Mutational study of a minibinder against a Streptosporangiales sigma-70 factor

The target was the DNA-directed RNA polymerase sigma-70 factor from Streptosporangiales.

Target sequence: MTAMSWAACPAEDTPPGVTEAPDARSSLSEPETRGVRLPLDDPESFGAVFDAYFGEIHRYVAQRLGVDHAEDVVAETFLTAFRKRSRYDPSRATVRAWLYGIATNLVGKHRRLEVRTLRALGRYGPEADAPGHEERVAVRVSAESLRPELAAALAGLDRRDRDVVLLVALAGLSHEEISTALDIPYGTVGSRLSRARKKLRAALGGVNPMLDPEEAGRG

Starting binder sequence: MSREEMRRLLKRLVEEGQIPLALLILYVLVLIPMDTEESKRYVKGVMKDMAEILGVTDIDFDAGEFDEEKAERIWFRLHREGMRRAAR

A model of the two together, with the target as the first chain:
């Protein structure tokens, strides 16, 4: 509680969720602050967080749920983060890891959509947030039979294993970051990842050329 | 799959704008146990190919032993560059 004396100037009300950002000076592009751990109680601090992380969170959500649904889920991600900002603990997680945790939880509420998006891998596989891309829904024929099998394998993973795999592969989080993002023990991150890799390896027929490939025709 | 076939697949995926898929495939491959010198050479070679495809030149593949820990560090470096290109 601020020890305000009775003489506090009543300059401005501070409406929640609105910061009178001065004009758009230079926006803060992601300078070098991937490990940022700052208290977020101040709405202006949260605005900087939004500016720094919106793009990558949007990309991550779009890659998992498809471009058409990404904006709603991303908006909910940042709204949830804003509502919970006083509960964010900088000693436990970076801002980045915390945001991915919120986004991943919200993606989990859309499991049917995620599975559908994975099955339409050609639509999802192009950089979905790349500007000027066309809606190239058709899977590019390039002898990439692996892409449909990988998509099916990802859709068939247990959700918790899929979250770990995709947080590594799409967001590049370390095992420590995933542990804090998902609030799971560090060793659990490793075991989930190992289990998911084993399933993905089996689905892809074993890509190690030093072993006989799995007999594709056992089918 | 031979190293050359894997290189062509990864290159095509990157050219088609499917960098996250290429990195996922590489991740699954890198994290398979490298029990023999032959398997280490294969994984190292594929990672060198991906670095070349992404234009990453700051990795010293020959410094020290190429083990799972080094392979994973290299993968994170490649992922950082791949996603930077994807976002522009």
């Amino acid at each position: 509680m601020t020890a305000m004396s009775w003489a506090a100037c009543p300059a401005e009300d501070t409406p929640p969720g609105v910061t009178e950002a001065p004009d758009a000076r230079s926006s803060l592009s992601e300078p070098e602050t991937r490990g940022v751990r700052l208290p977020l109680d101040d709405p202006e601090s949260f605005g900087a967080v939004f500016d720094a992380y919106f793009g990558e969170i949007h990309r991550y959500v779009a890659q998992r749920l498809g471009v058409d649904h990404a904006e709603d889920v991303v908006a909910e991600t940042f709204l949830t983060a804003f509502r919970k900002r006083s509960r964010y603990d900088p000693s436990r997680a970076t801002v980045r890891a915390w945001l991915y945790g919120i986004a991943t939880n919200l993606v989990g509420k859309h499991r049917r959509l995620e599975v559908r998006t994975l099955r339409a891998l050609g639509r999802y596989g192009p950089e979905a947030d790349a500007p000027g891309h066309e809606e190239r829904v058709a899977v590019r024929v390039s002898a990439e039979s692996l892409r449909p099998e990988l998509a099916a394998a990802l859709a068939g993973l247990d959700r918790r294993d899929r979250d770990v795999v995709l947080l590594v592969a799409l967001a590049g989080l370390s095992h420590e970051e995933i542990s804090t993002a998902l609030d799971i023990p560090y060793g659990t991150v490793g075991s989930r990842l190992s289990r998911a890799r084993k399933k993905l390896r089996a689905a892809l027929g074993g890509v190690n050329p030093m072993l006989d490939p799995e007999e594709a025709g056992r089918g | 799959m031979s190293r050359e076939e894997m290189r062509r697949l990864l290159k095509r995926l990157v050219e088609e704008g499917q960098i996250p898929l290429a990195l996922l495939i590489l991740y699954v491959l890198v994290l398979i146990p490298m029990d023999t010198e032959e398997s280490k050479r294969y994984v190292k070679g594929v990672m060198k190919d991906m670095a070349e495809i992404l234009g990453v030149t700051d990795i010293d593949f020959d410094a020290g032993e190429f083990d799972e820990e080094k392979a994973e560090r290299i993968w994170f470096r490649l992922h950082r560059e791949g996603m930077r290109r994807a976002a522009r």

All structures and binding outcomes described here were computed, and none was measured.

Trial 1. The starting design served as the first template. Methionine was put in place of the binder's Gln18, a loop residue that grazed the target's Arg147. The mutation was predicted to be damaging. Met18 found no lasting partner, the binder shifted, and its Tyr42 left target Pro209. Binder Arg12 also approached target Arg140, where like charges may have repelled.

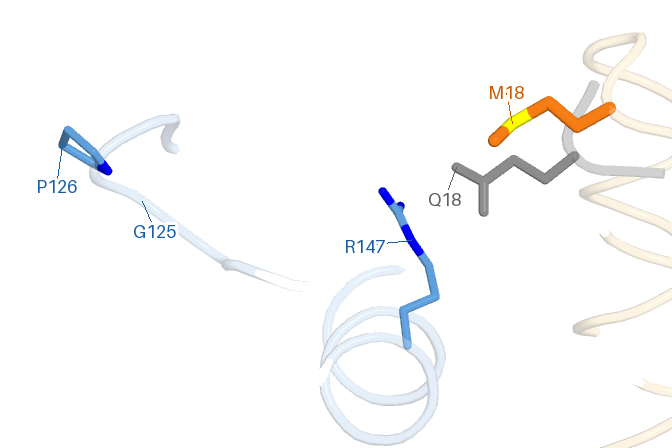
Methionine (orange) in place of Gln18 (gray), with target Gly125, Pro126 and Arg147 (blue). These views use one predicted model apiece and draw its polar contacts as dashes; a bond that most other predictions lack is treated as absent in the text.

Trial 2. Proline was tried in place of the same Gln18. This too was predicted to be damaging. Pro18 still brushed Arg147, but the binder moved and its Leu24 lost target Leu154. Since both replacements displaced the binder, glutamine may have helped set the loop's shape.

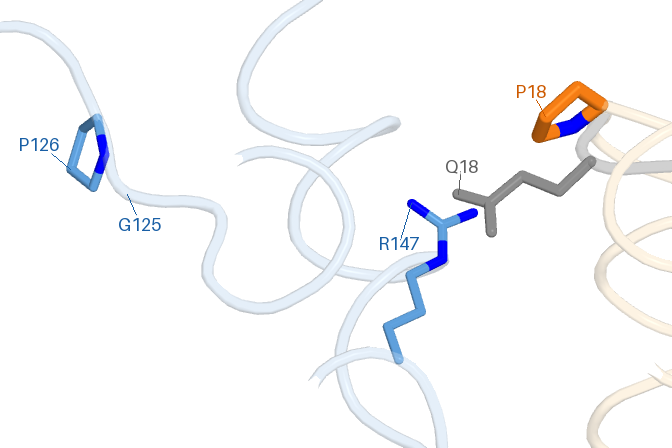
Proline in place of Gln18, with target Gly125, Pro126 and Arg147.

Trial 3. Isoleucine was introduced in place of Tyr27, which lay against target Val168 from the binder's second helix. The prediction was severely damaging, and no reliable binding arrangement emerged. A shorter, branched side chain probably could not fill the space of the ring.

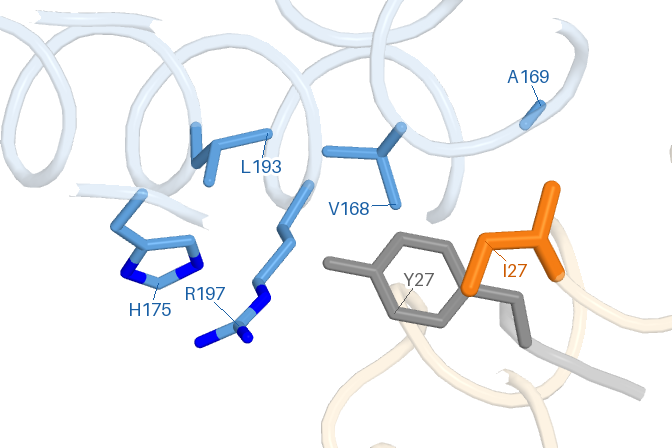
Isoleucine in place of Tyr27, with target Val168, Ala169, His175, Leu193 and Arg197.

Trial 4. Tyr42, in the third helix, rested on target Pro209. Phenylalanine in its place was predicted to be tolerated, with little change, and the template was kept. The ring now met target Met210, suggesting that the hydroxyl was dispensable beside this nonpolar stretch of loop.

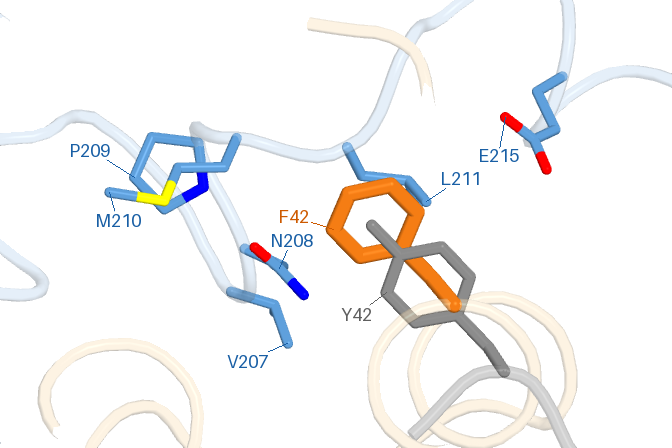
Phenylalanine in place of Tyr42, with target residues including Pro209 and Met210.

Trial 5. Leucine was put in place of Trp75, a fourth-helix residue covering target Val168 and Ala169. The mutation was predicted to be severely damaging, leaving no dependable model of the complex. Leucine, though hydrophobic, presumably offered too little surface to replace the indole.

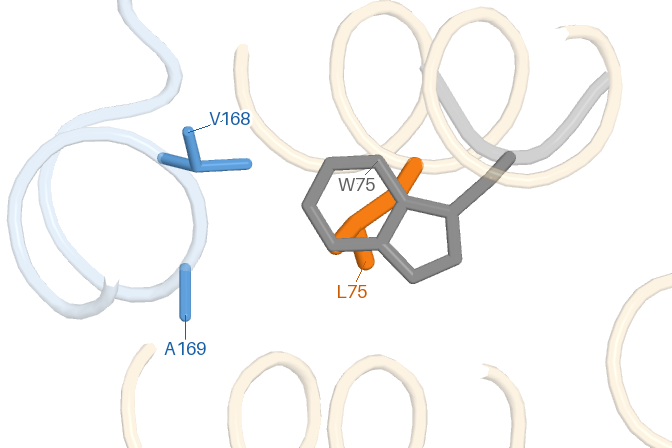
Leucine in place of Trp75, with target Val168 and Ala169.

Trial 6. Isoleucine in place of Met6 was combined with aspartate in place of Pro20. Met6, in the first helix, had no regular target contact, while Pro20, in the second, touched target Gln63. The pair was predicted to be advantageous and became the template. Ile6 stayed out of the interface, whereas Asp20 kept the contact with Gln63 and added a hydrogen bond to it. That bond may have outweighed a shift that separated binder Leu24 from Leu154, although neither mutation was tested alone.

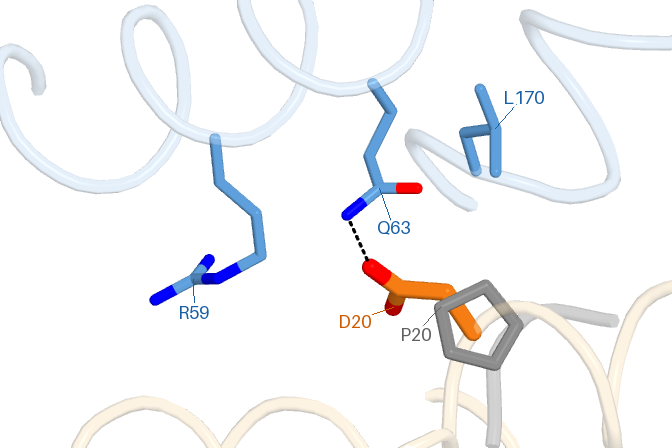
Aspartate in place of Pro20, with target Arg59, Gln63 and Leu170.

Trial 7. The template received glutamate in place of Arg8, which had no persistent partner on the target, and phenylalanine in place of His79. From the fourth helix, this histidine hydrogen-bonded to the backbone of target Leu170 and lay against Ala171 and Gly172. Together the mutations were predicted to be damaging. Phe79 touched all of these residues but could not form the bond, Glu8 made no stable contact, and the repositioned binder's Leu29 lost target Val207. The missing bond was a plausible cause, though Glu8 may have contributed.

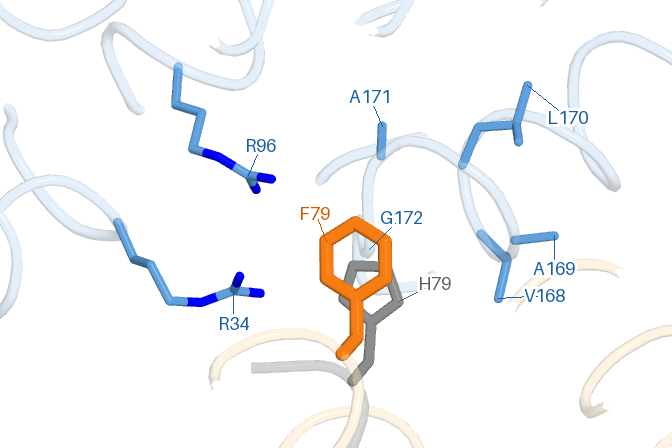
Phenylalanine in place of His79, with target residues including Leu170, Ala171 and Gly172.

Trial 8. Leucine in place of Trp75 was revisited on the newer template, where the tryptophan still covered Val168 and Ala169. Once more it was predicted to be severely damaging. No credible arrangement was found, reinforcing the inference that this patch needed a broad ring.

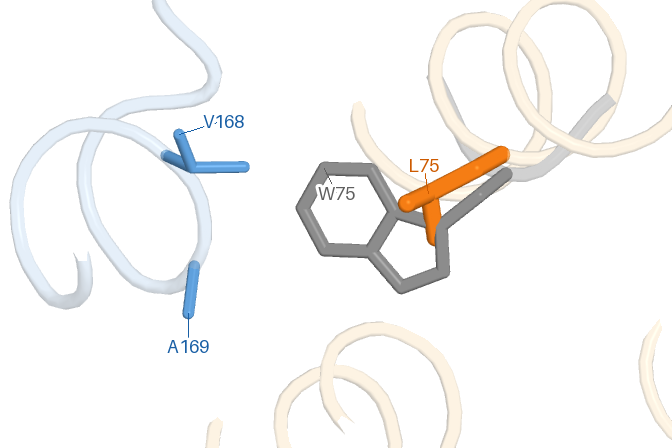
Leucine in place of Trp75, laid onto the earlier design's pose, with target Val168 and Ala169.

Trial 9. Ser39, in the third helix, sat against target Met210. Arginine in its place was predicted to be damaging. Arg39 only skimmed target Asp212, and as the binder moved, its Ile25 and Leu29 lost target Leu146 and Val207, respectively. The long, charged side chain probably fitted poorly where serine had sufficed.

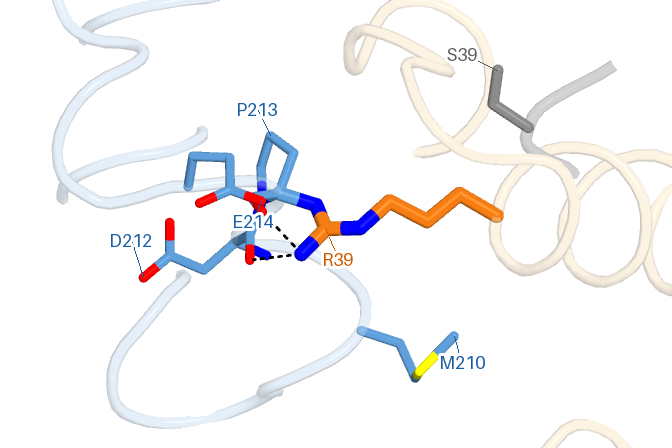
Arginine in place of Ser39, with target Met210, Asp212, Pro213 and Glu214.

Trial 10. Glutamate was introduced both in place of Arg12, which lightly touched target Ala143 from the first helix, and in place of Asp35, a loop residue without a regular partner. The combination was predicted to be damaging. Neither glutamate engaged the target. The binder resettled, gaining contacts through Met1, Leu31 and Pro33 but losing others through Leu21, Ile25 and Tyr27. This exchange did not clearly explain the outcome.

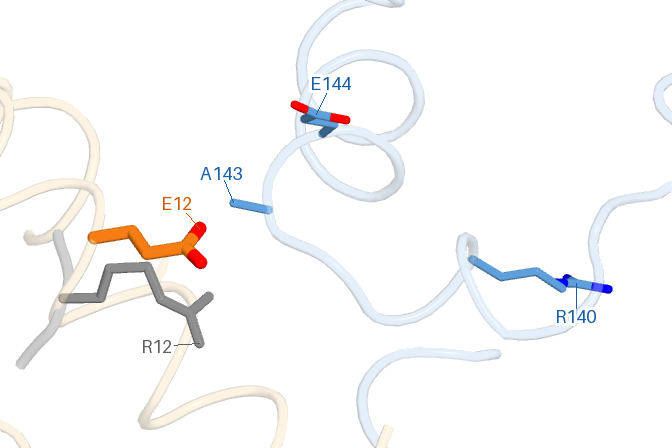
Glutamate in place of Arg12, with target Arg140, Ala143 and Glu144.

Trial 11. Glutamate was put in place of both Leu31 and Phe76. The backbone of Leu31, in the second helix, hydrogen-bonded to target Arg197, while Phe76, in the fourth, spanned target Val168, Gly172, Leu173 and Ser174. The result was predicted to be severely damaging. Glu31 formed a salt bridge with Arg197, but Glu76 kept only a faint touch on Ser174, and contacts elsewhere rearranged. Losing the aromatic cover likely cost more than the bridge returned, although the mutations were not separated.

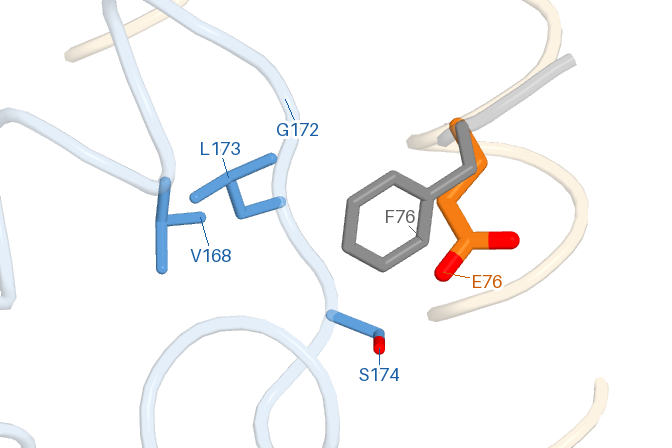
Glutamate in place of Phe76, with target Val168, Gly172, Leu173 and Ser174.

Trial 12. Met34, in the loop after the second helix, had no consistent target contact. Glutamate in its place was predicted to be advantageous and was carried forward. Glu34 just reached target Arg201. In the shifted complex, binder Leu24, Val28 and Leu31 gained packing on Leu154, Leu150 and Arg197, respectively, while Leu24 left Ala169 and Tyr27 left Arg197. Attraction to the arginine may have helped reseat the helix.

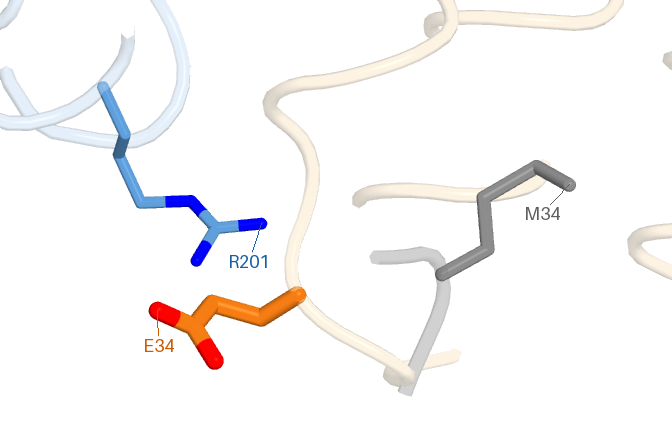
Glutamate in place of Met34, with target Arg201 and the old binder laid onto the new pose.

Trial 13. Methionine was then put in place of the adjacent Pro33, which leaned on target Met210. This mutation was predicted to be advantageous and entered the template. Met33 hydrogen-bonded through its backbone to Arg201, and binder Tyr27 gained target Val165. The benefit may have come from releasing proline's constraint on the loop, more than from methionine's side chain.

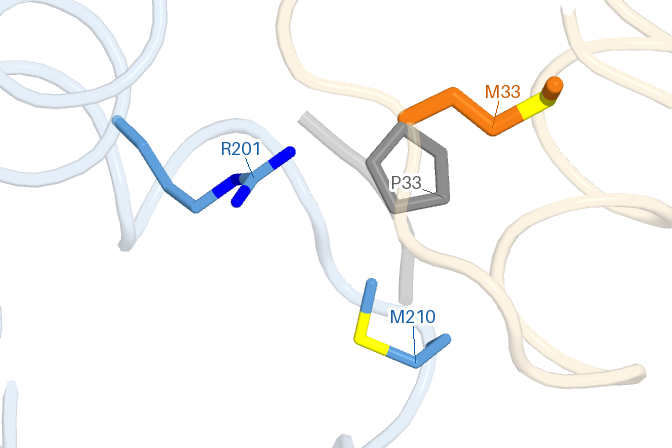
Methionine in place of Pro33, with target Arg201 and Met210.

Trial 14. Methionine in place of Tyr27 was paired with histidine in place of Phe76. The tyrosine had covered Val165, Val168 and Ala169, and the phenylalanine Val168 and Gly172 through Ser174. The pair was predicted to be severely damaging. Met27 no longer reached Val165, and binder Leu31 moved there from Arg197. His76 hydrogen-bonded to the backbone of Gly172 but gave up the remaining packing. Both positions seemed to need broad rings, though their shares of the loss were unresolved.

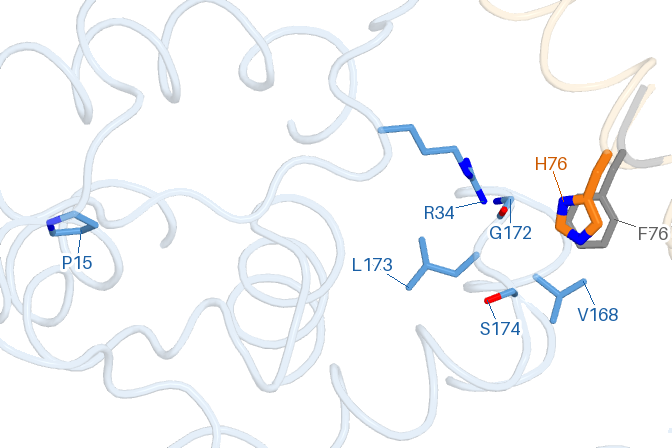
Histidine in place of Phe76, with target residues including Val168, Gly172, Leu173 and Ser174.

Trial 15. Leu21, in the second helix, contacted target Leu121. Methionine in its place was predicted to be tolerated, bringing no clear gain, and was not retained. Met21 preserved the contact, although the binder shifted and its Phe76 lost Ser174. Either hydrophobic side chain apparently served.

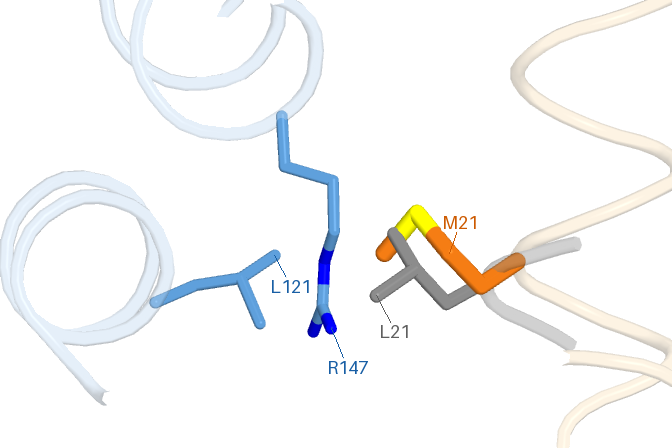
Methionine in place of Leu21, with target Leu121 and Arg147.

Trial 16. Glutamate was tried in place of Gly64, a loop residue with no stable target contact. The mutation was predicted to be tolerated, and the template stood. Glu64 also stayed clear of the target, which probably explained its lack of effect.

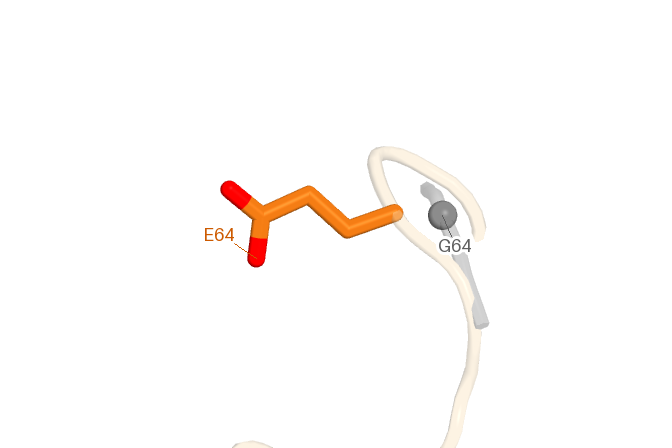
Glutamate in place of Gly64, with no target residue near enough to be drawn.

The best design was the template from trial 13, carrying Ile6, Asp20, Met33 and Glu34. It was predicted to be far better than the starting binder, with a confidently modelled interface.

Final binder sequence: MSREEIRRLLKRLVEEGQIDLALLILYVLVLIMEDTEESKRYVKGVMKDMAEILGVTDIDFDAGEFDEEKAERIWFRLHREGMRRAAR

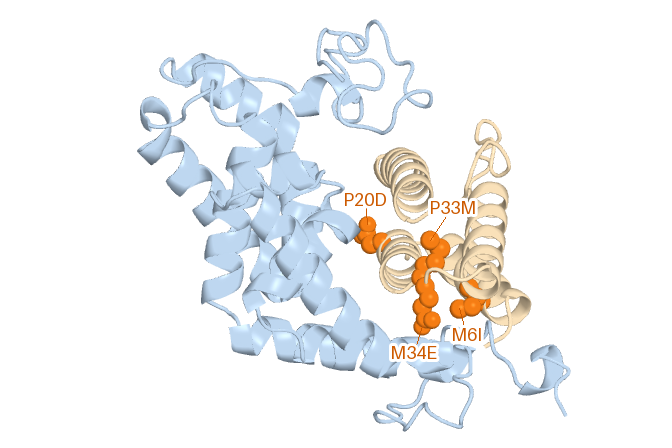
The final complex, with the target pale blue, the binder pale orange and side chains differing from the start as orange spheres.

Overall, the predictions favored large aromatic side chains at binder positions 27, 75 and 76, gathered around target Val168, with Trp75 the best supported. Binder Leu21, Leu24, Val28 and Ile32 supplied aliphatic packing against target Leu121, Leu150, Leu154 and Leu200, and either tyrosine or phenylalanine suited position 42.

Polar contacts completed the modelled interface. Binder Asp20 hydrogen-bonded to target Gln63 and, in the final model, formed a salt bridge with Arg59, while binder Glu72 and His79 bonded to target His175 and the Leu170 backbone. The backbone of binder residues 31 to 33 engaged target Arg197 and Arg201, with methionine preferred to proline at 33 and glutamate favored at 34. The predictions argued against shrinking the central aromatics, placing methionine or proline at 18, or placing arginine at 39. On evidence from paired mutations only, they also disfavored a polar residue at 76 and the loss of the hydrogen bond at 79.